Student: A histidine stands out on a strand at the binding site of our target, a PemK-like protein from Gammaproteobacteria.

The target sequence is: MAQLRINGNVRIGHVYDCNFGQFKKNGGGCTVSRDEAEIDYNYRIPNEMIKVRSVIVIGKHRGAYIVVPISATKEEAKKKEKEPEFQGFHVKLEHTDIPTTPRYPYGVDRWALCNLVTTVDGGRLQDLYNSESRSFVKAQKVSDETLDKIRKGVVIAIGLRDLVK

The starting minibinder, 65 residues long, is: GRREAYPAAFNFLADVGLRGGDDDDYRRVREIQRFVEENPDDDDDMARWVRMLVEALVRRFEAAR

How do they meet?

Tutor: That histidine, target His61, touches binder Tyr6, Asp44 and Met46. The binder's first and third helices cover the neighbouring strands and a target helix carrying Ile158. All the structures and binding changes here are computed, not measured. Each trial starts from the baseline, the best design so far, and is judged against it.

Student: Binder Phe10 rests on target Ile66, Val117 and Thr119, and Leu18, also in the first helix, on Asn115 and Ala157. How do Phe10→Glu and Leu18→Tyr together affect complex formation?

Tutor: It is predicted to be strongly disfavoured, with no reliable bound arrangement. Burying a carboxylate on a nonpolar patch is a likely cause, though the tyrosine may contribute.

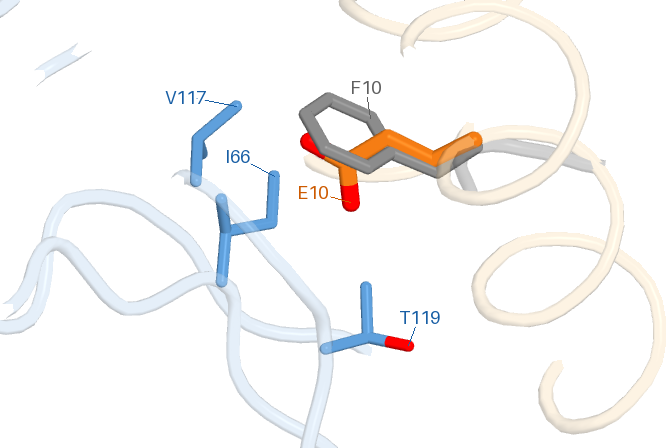
Phe10→Glu overlaid on the baseline pose near target Ile66, Val117 and Thr119, with the old side chain gray, the new one orange and target residues blue. The close-ups each come from a single predicted structure, whose polar contacts are dashed; the text counts only contacts that most of the models share.

Student: In the binder's third helix, Met46 contacts target Lys60, His61, Ala64, Tyr65, Ile66 and Thr119, and shares a backbone hydrogen bond with Lys60. Is Met46→Ile a good or bad idea?

Tutor: A bad idea, as predicted binding drops. Isoleucine loses that bond and the Thr119 contact, although binder Leu18 gains target Ile158. A branched side chain probably fits this spot less well than flexible methionine.

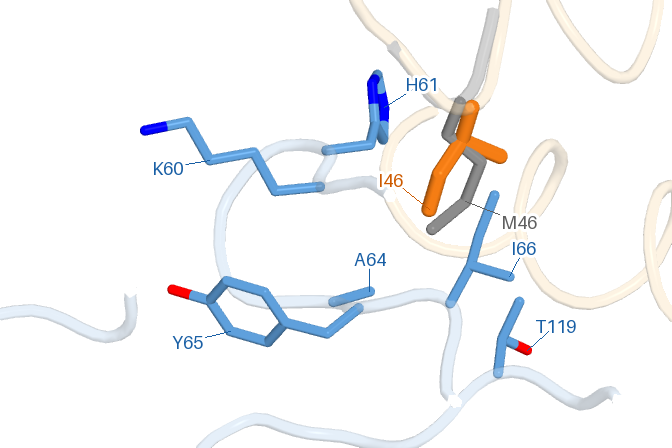
Met46→Ile among target Lys60, His61, Ala64, Tyr65, Ile66 and Thr119.

Student: Back to binder Leu18, against target Asn115 and Ala157. Does Leu18→Arg improve recognition?

Tutor: Yes, modelled recognition improves, and this becomes the baseline. Arg18 hydrogen-bonds to the backbone of Asn115, lies against target Ile158 and shares a backbone bond with it. Binder Asp45, Met52 and Ala56 also gain target Ile12, Val155 and Leu163, respectively. Arginine seems to suit this spot by combining a greasy stem with a hydrogen-donating tip.

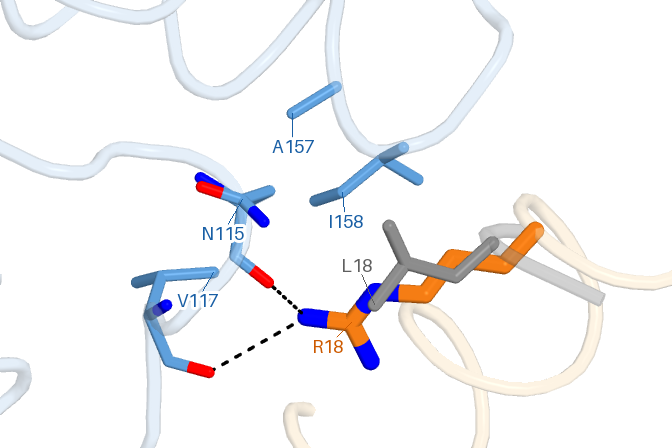
Leu18→Arg beside target Asn115, Val117, Ala157 and Ile158.

Student: In the first helix, binder Asn11 hydrogen-bonds to target Thr119, and Leu13 grazes Ile158. Would Asn11→Asp with Leu13→Lys help or hurt?

Tutor: They are expected to hurt badly, and the binder has no convincing placement. Aspartate cannot donate a hydrogen bond as asparagine can, and lysine brings charge near a nonpolar surface. Either could be responsible.

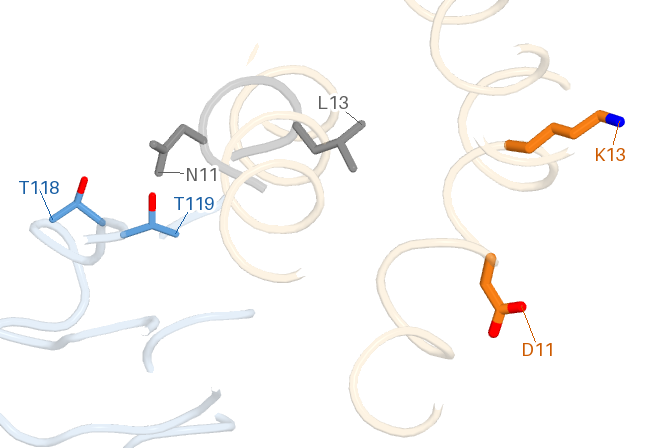
Asn11→Asp and Leu13→Lys overlaid on the baseline pose near target Thr118 and Thr119.

Student: Binder Phe10 covers target Ile66, Val117 and Thr119, while Asp45, in the third helix, touches Ile12 and Gly59. What happens with Phe10→Arg and Asp45→Glu?

Tutor: Predicted binding gets far weaker, leaving no trustworthy complex. Both charges at position 10 now accompany large losses, suggesting that this patch needs a hydrophobic partner, though neither replacement is tested alone.

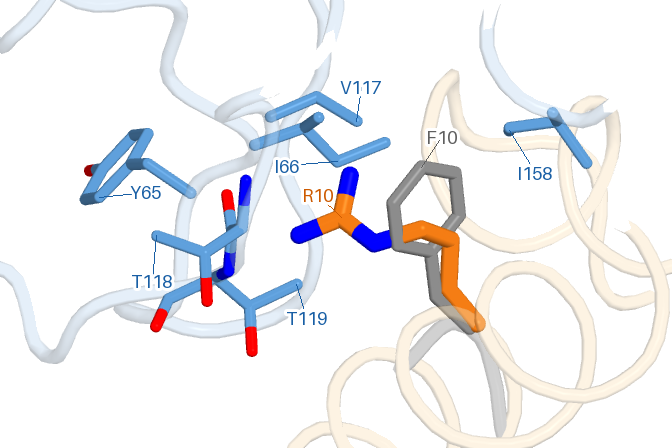
Phe10→Arg overlaid on the baseline pose near target Ile66, Val117, Thr119 and Ile158.

Student: Binder Asn11 bonds to target Thr119, and the binder's loop residue Asp44 touches and hydrogen-bonds to His61. Say we take Asn11→Leu and Asp44→Ser. Gain, loss or no real change?

Tutor: A predicted gain, and both enter the baseline. Leu11 lies against target Thr118 and Thr119. Ser44 keeps the His61 interactions and adds a hydrogen bond to the backbone of target Lys60, while binder Met52 leaves Val155. Leucine may suit the threonine methyl groups, and serine can donate to a backbone carbonyl, but their shares cannot be separated.

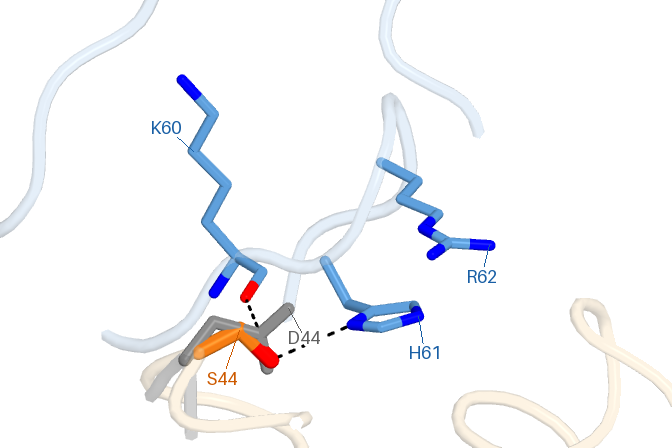
Asp44→Ser beside target Lys60, His61 and Arg62.

Student: Binder Leu13 skims target Ile158, and Ser44 holds Lys60 and His61. What do Leu13→Tyr and Ser44→Arg mean for complex formation?

Tutor: It is predicted to be heavily disfavoured, with no dependable binding geometry. Arginine may be too long for serine's close hydrogen bonds, and tyrosine could add crowding.

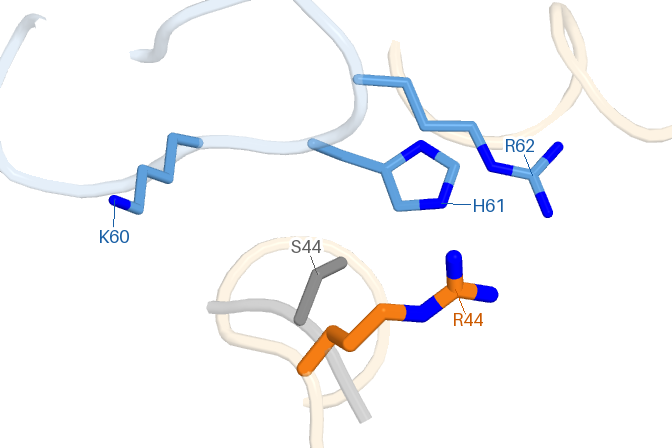
Ser44→Arg beside target Lys60, His61 and Arg62.

Student: Binder Glu4, early in the first helix, has no lasting target contact. Asp45 touches target Ile12 and Gly59 and shares a backbone bond with Lys60. Are Glu4→Arg and Asp45→Ser a good or bad idea?

Tutor: A good idea: computed affinity rises, and both are carried forward. Arg4 reaches target Tyr41, while Ser45 gives up aspartate's packing and hydrogen-bonds to the Lys60 backbone. The benefit could come from arginine meeting an aromatic ring, from a small neutral donor beside the strand, or both.

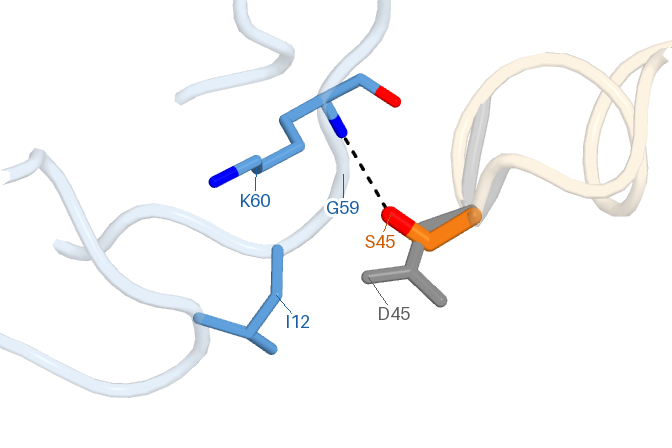
Asp45→Ser near target Ile12, Gly59 and Lys60.

Student: Binder Arg3 sits near the similarly charged target Arg62, and Arg18 engages Asn115 and Ile158. Do Arg3→Trp and Arg18→Glu improve recognition?

Tutor: No, predicted recognition worsens greatly, and the binder shifts. Trp3 finds no stable partner, and Glu18 only brushes target Ala157 and Ile158. Losing Arg18's hydrogen bonds is the likelier cause, though tryptophan may share the blame.

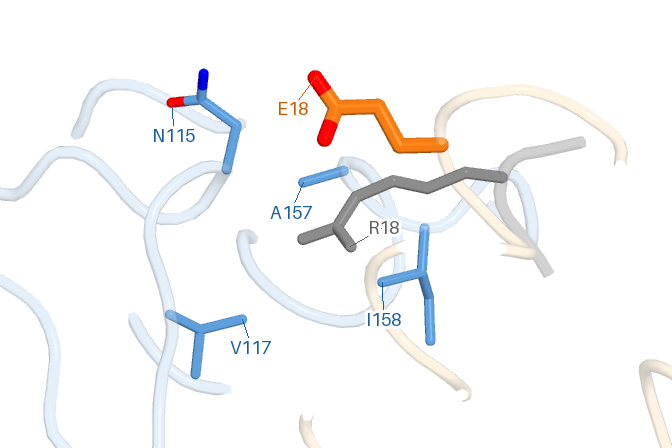
Arg18→Glu beside target Asn115, Val117, Ala157 and Ile158.

Student: Binder Leu11 lies on target Thr118 and Thr119. Would Leu11→Val help or hurt?

Tutor: Neither, really, in the prediction, so leucine stays. Valine keeps only Thr119, which suggests that the Thr118 contact adds little.

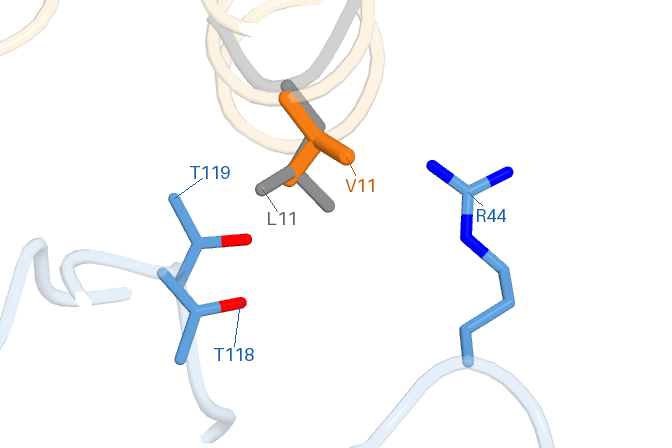
Leu11→Val near target Arg44, Thr118 and Thr119.

Student: And what happens with Leu11→Met, at the same pair of target threonines?

Tutor: Predicted binding is roughly unchanged, and the baseline stands. Methionine touches both, and binder Phe10 gains target Ile158. Position 11 appears to accept several nonpolar shapes.

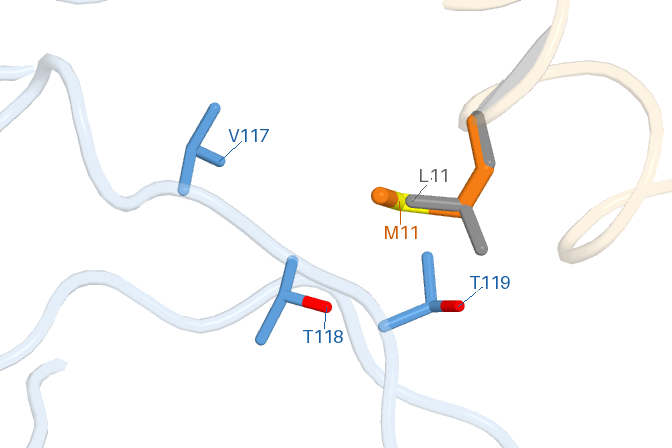
Leu11→Met near target Val117, Thr118 and Thr119.

Student: Binder Ala14, in the first helix, sits against target Ile158. Suppose we take Ala14→Gly. Gain, loss or no real change?

Tutor: A large predicted loss, with no credible docking. Glycine removes the methyl group facing Ile158 and makes a helix more flexible, so both packing and helix stability may suffer.

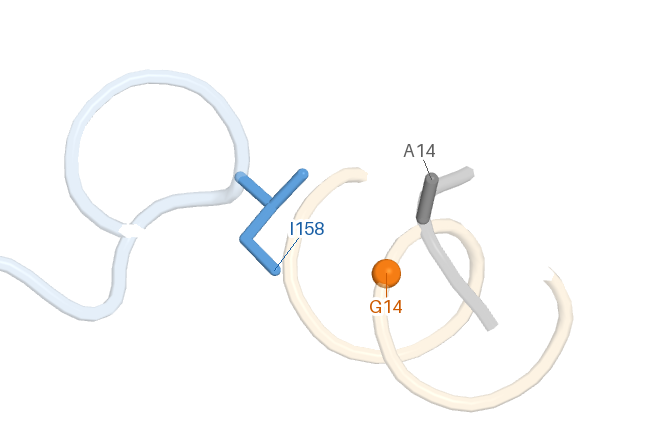
Ala14→Gly beside target Ile158.

Student: Binder Tyr6 leans on target His61, while Arg18 bonds to the Asn115 and Ile158 backbones and rests on Ile158. How do Tyr6→Ile and Arg18→Tyr affect complex formation?

Tutor: It is predicted to be disfavoured. Ile6 still touches His61, but Tyr18 keeps only the backbone bond to Ile158. Binder Ser44 loses its Lys60 bond, although binder Asp42 gains one to His61 and Met46 reaches target Thr119. The lost bonds may explain the drop, but neither replacement is isolated.

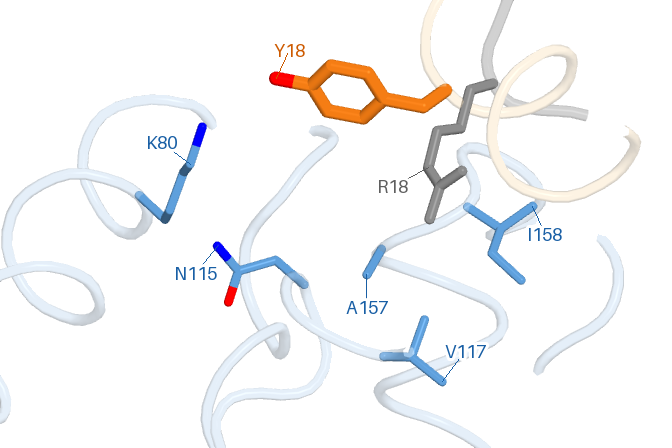
Arg18→Tyr near target Lys80, Asn115, Val117, Ala157 and Ile158.

Student: Binder Arg3, in the first helix, is still close to target Arg62. Is Arg3→Ala a good or bad idea?

Tutor: Neither, as modelled binding holds steady, and Arg3 stays. Alanine grazes target His61 and Arg62, but binder Arg2 now approaches Arg62, so one repulsion may simply replace another.

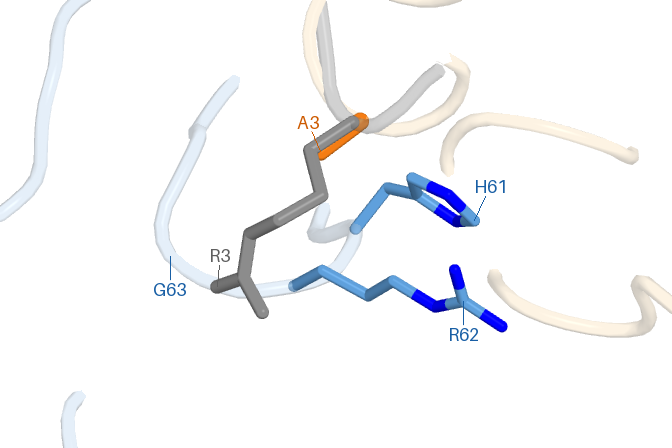
Arg3→Ala near target His61, Arg62 and Gly63.

Student: Binder Gly17, late in that helix, only just meets target Ile158 and Gly159. Does Gly17→Ala improve recognition?

Tutor: No, predicted recognition worsens, even though alanine gains a contact with target Leu160. The contacts don't explain this; perhaps the helix passes too close for an extra methyl group.

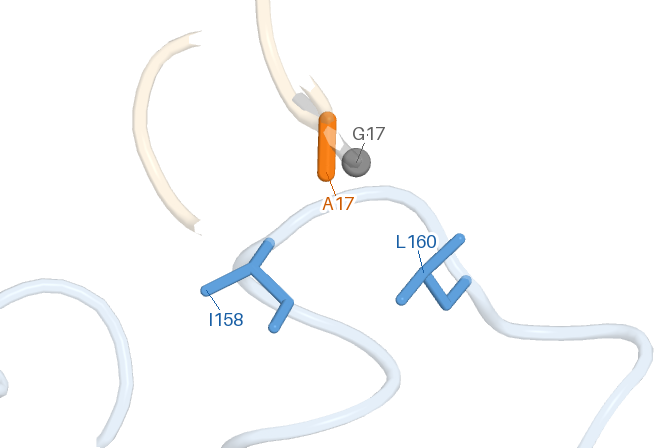
Gly17→Ala beside target Ile158 and Leu160.

Student: Binder Leu53, in the third helix, presses on target Ile158. Would Leu53→Ile help or hurt?

Tutor: It is expected to do neither, so leucine remains. Isoleucine keeps Ile158 and adds target Leu160. Either isomer apparently covers this nonpolar surface adequately.

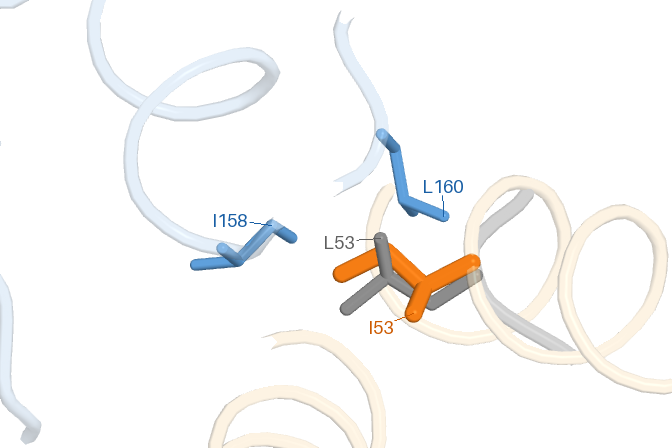
Leu53→Ile beside target Ile158 and Leu160.

Student: Binder Asp42, in the loop, touches target His61, and Ala56, in the third helix, meets Leu160 and Leu163. What happens with Asp42→Ile and Ala56→Asp?

Tutor: Computed binding gets much weaker, and the binder's position becomes uncertain. A carboxylate against leucines is probably costly, though the loop replacement may matter too.

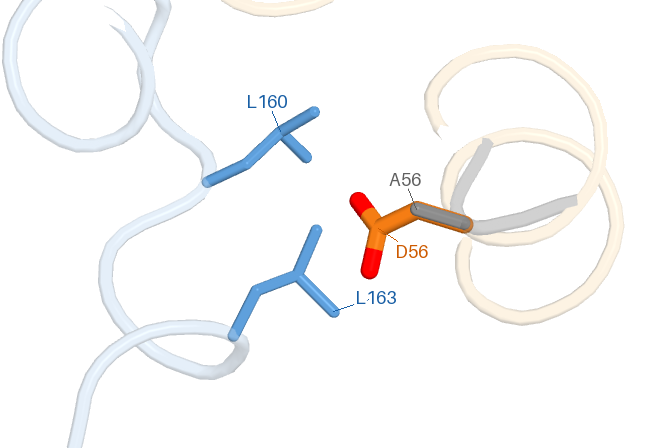
Ala56→Asp overlaid on the baseline pose near target Leu160 and Leu163.

Student: Binder Trp49, in the third helix, spans target Ile58, Ile66, Arg151, Val154 and Val155, and hydrogen-bonds to the Ile58 backbone. Ala56 faces those same target leucines. Say we take Trp49→Leu and Ala56→Val. Gain, loss or no real change?

Tutor: A large predicted loss, without a well-defined complex. Leucine has neither the indole's broad surface nor its hydrogen-bond donor, which plausibly matters most, but valine could also crowd the leucines.

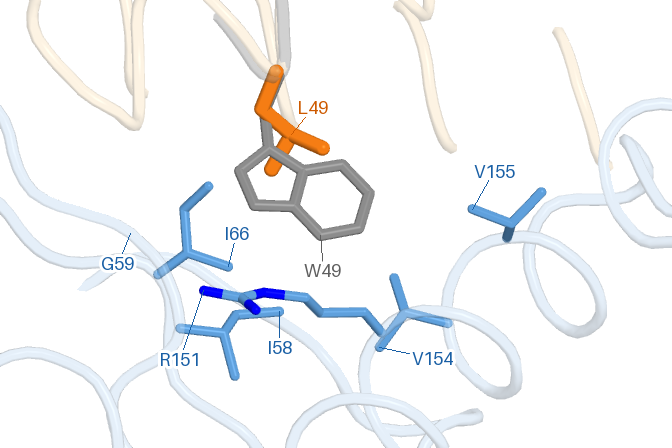
Trp49→Leu overlaid on the baseline pose near target Ile58, Ile66, Arg151, Val154 and Val155.

Student: Which design comes out best overall?

Tutor: The one carrying Glu4→Arg, Asn11→Leu, Leu18→Arg, Asp44→Ser and Asp45→Ser. It is predicted to bind far better than the start, with a confidently modelled interface.

Its sequence is: GRRRAYPAAFLFLADVGRRGGDDDDYRRVREIQRFVEENPDDDSSMARWVRMLVEALVRRFEAAR

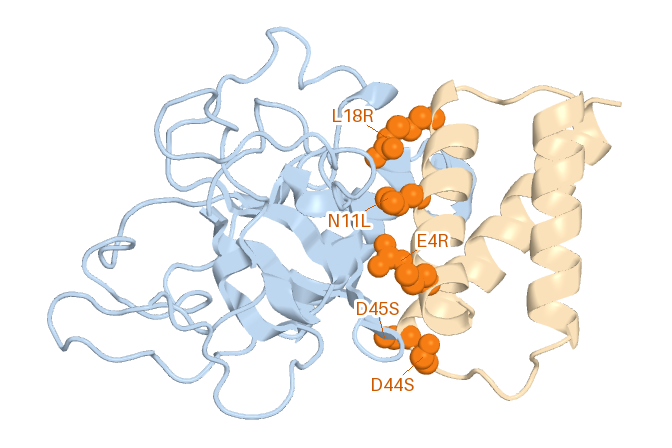
The whole final complex, with the target pale blue, the binder pale orange and side chains that differ from the start as orange spheres.

Student: So what does this target want from a binder?

Tutor: The predictions favour a hydrophobic centre: binder Phe10 over target Ile66, Val117 and Thr119, flexible Met46 along the strands, and Trp49 between target Ile58 and the helix bearing Val154. The cases for Phe10 and Trp49 rest on paired replacements. Near target Ile158, exact size seems to matter, with alanine preferred at binder position 14 and glycine at 17.

Around that centre, they favour hydrogen bonds to the target's backbone. Binder Arg18 reaching Asn115 is the clearest case. Ser44 and Ser45 reaching Lys60 each arrive in a favourable pair, alongside Leu11 and Arg4 respectively. Binder position 11 accepts leucine, valine or methionine, 53 takes leucine or isoleucine, and 3 takes arginine or alanine.

The single replacements argue against isoleucine at binder position 46, glycine at 14 and alanine at 17. With less certainty, the paired ones argue against charge at 10, aspartate at 11 or 56, lysine or tyrosine at 13, glutamate or tyrosine at 18, bulk at 44, and shrinking Trp49.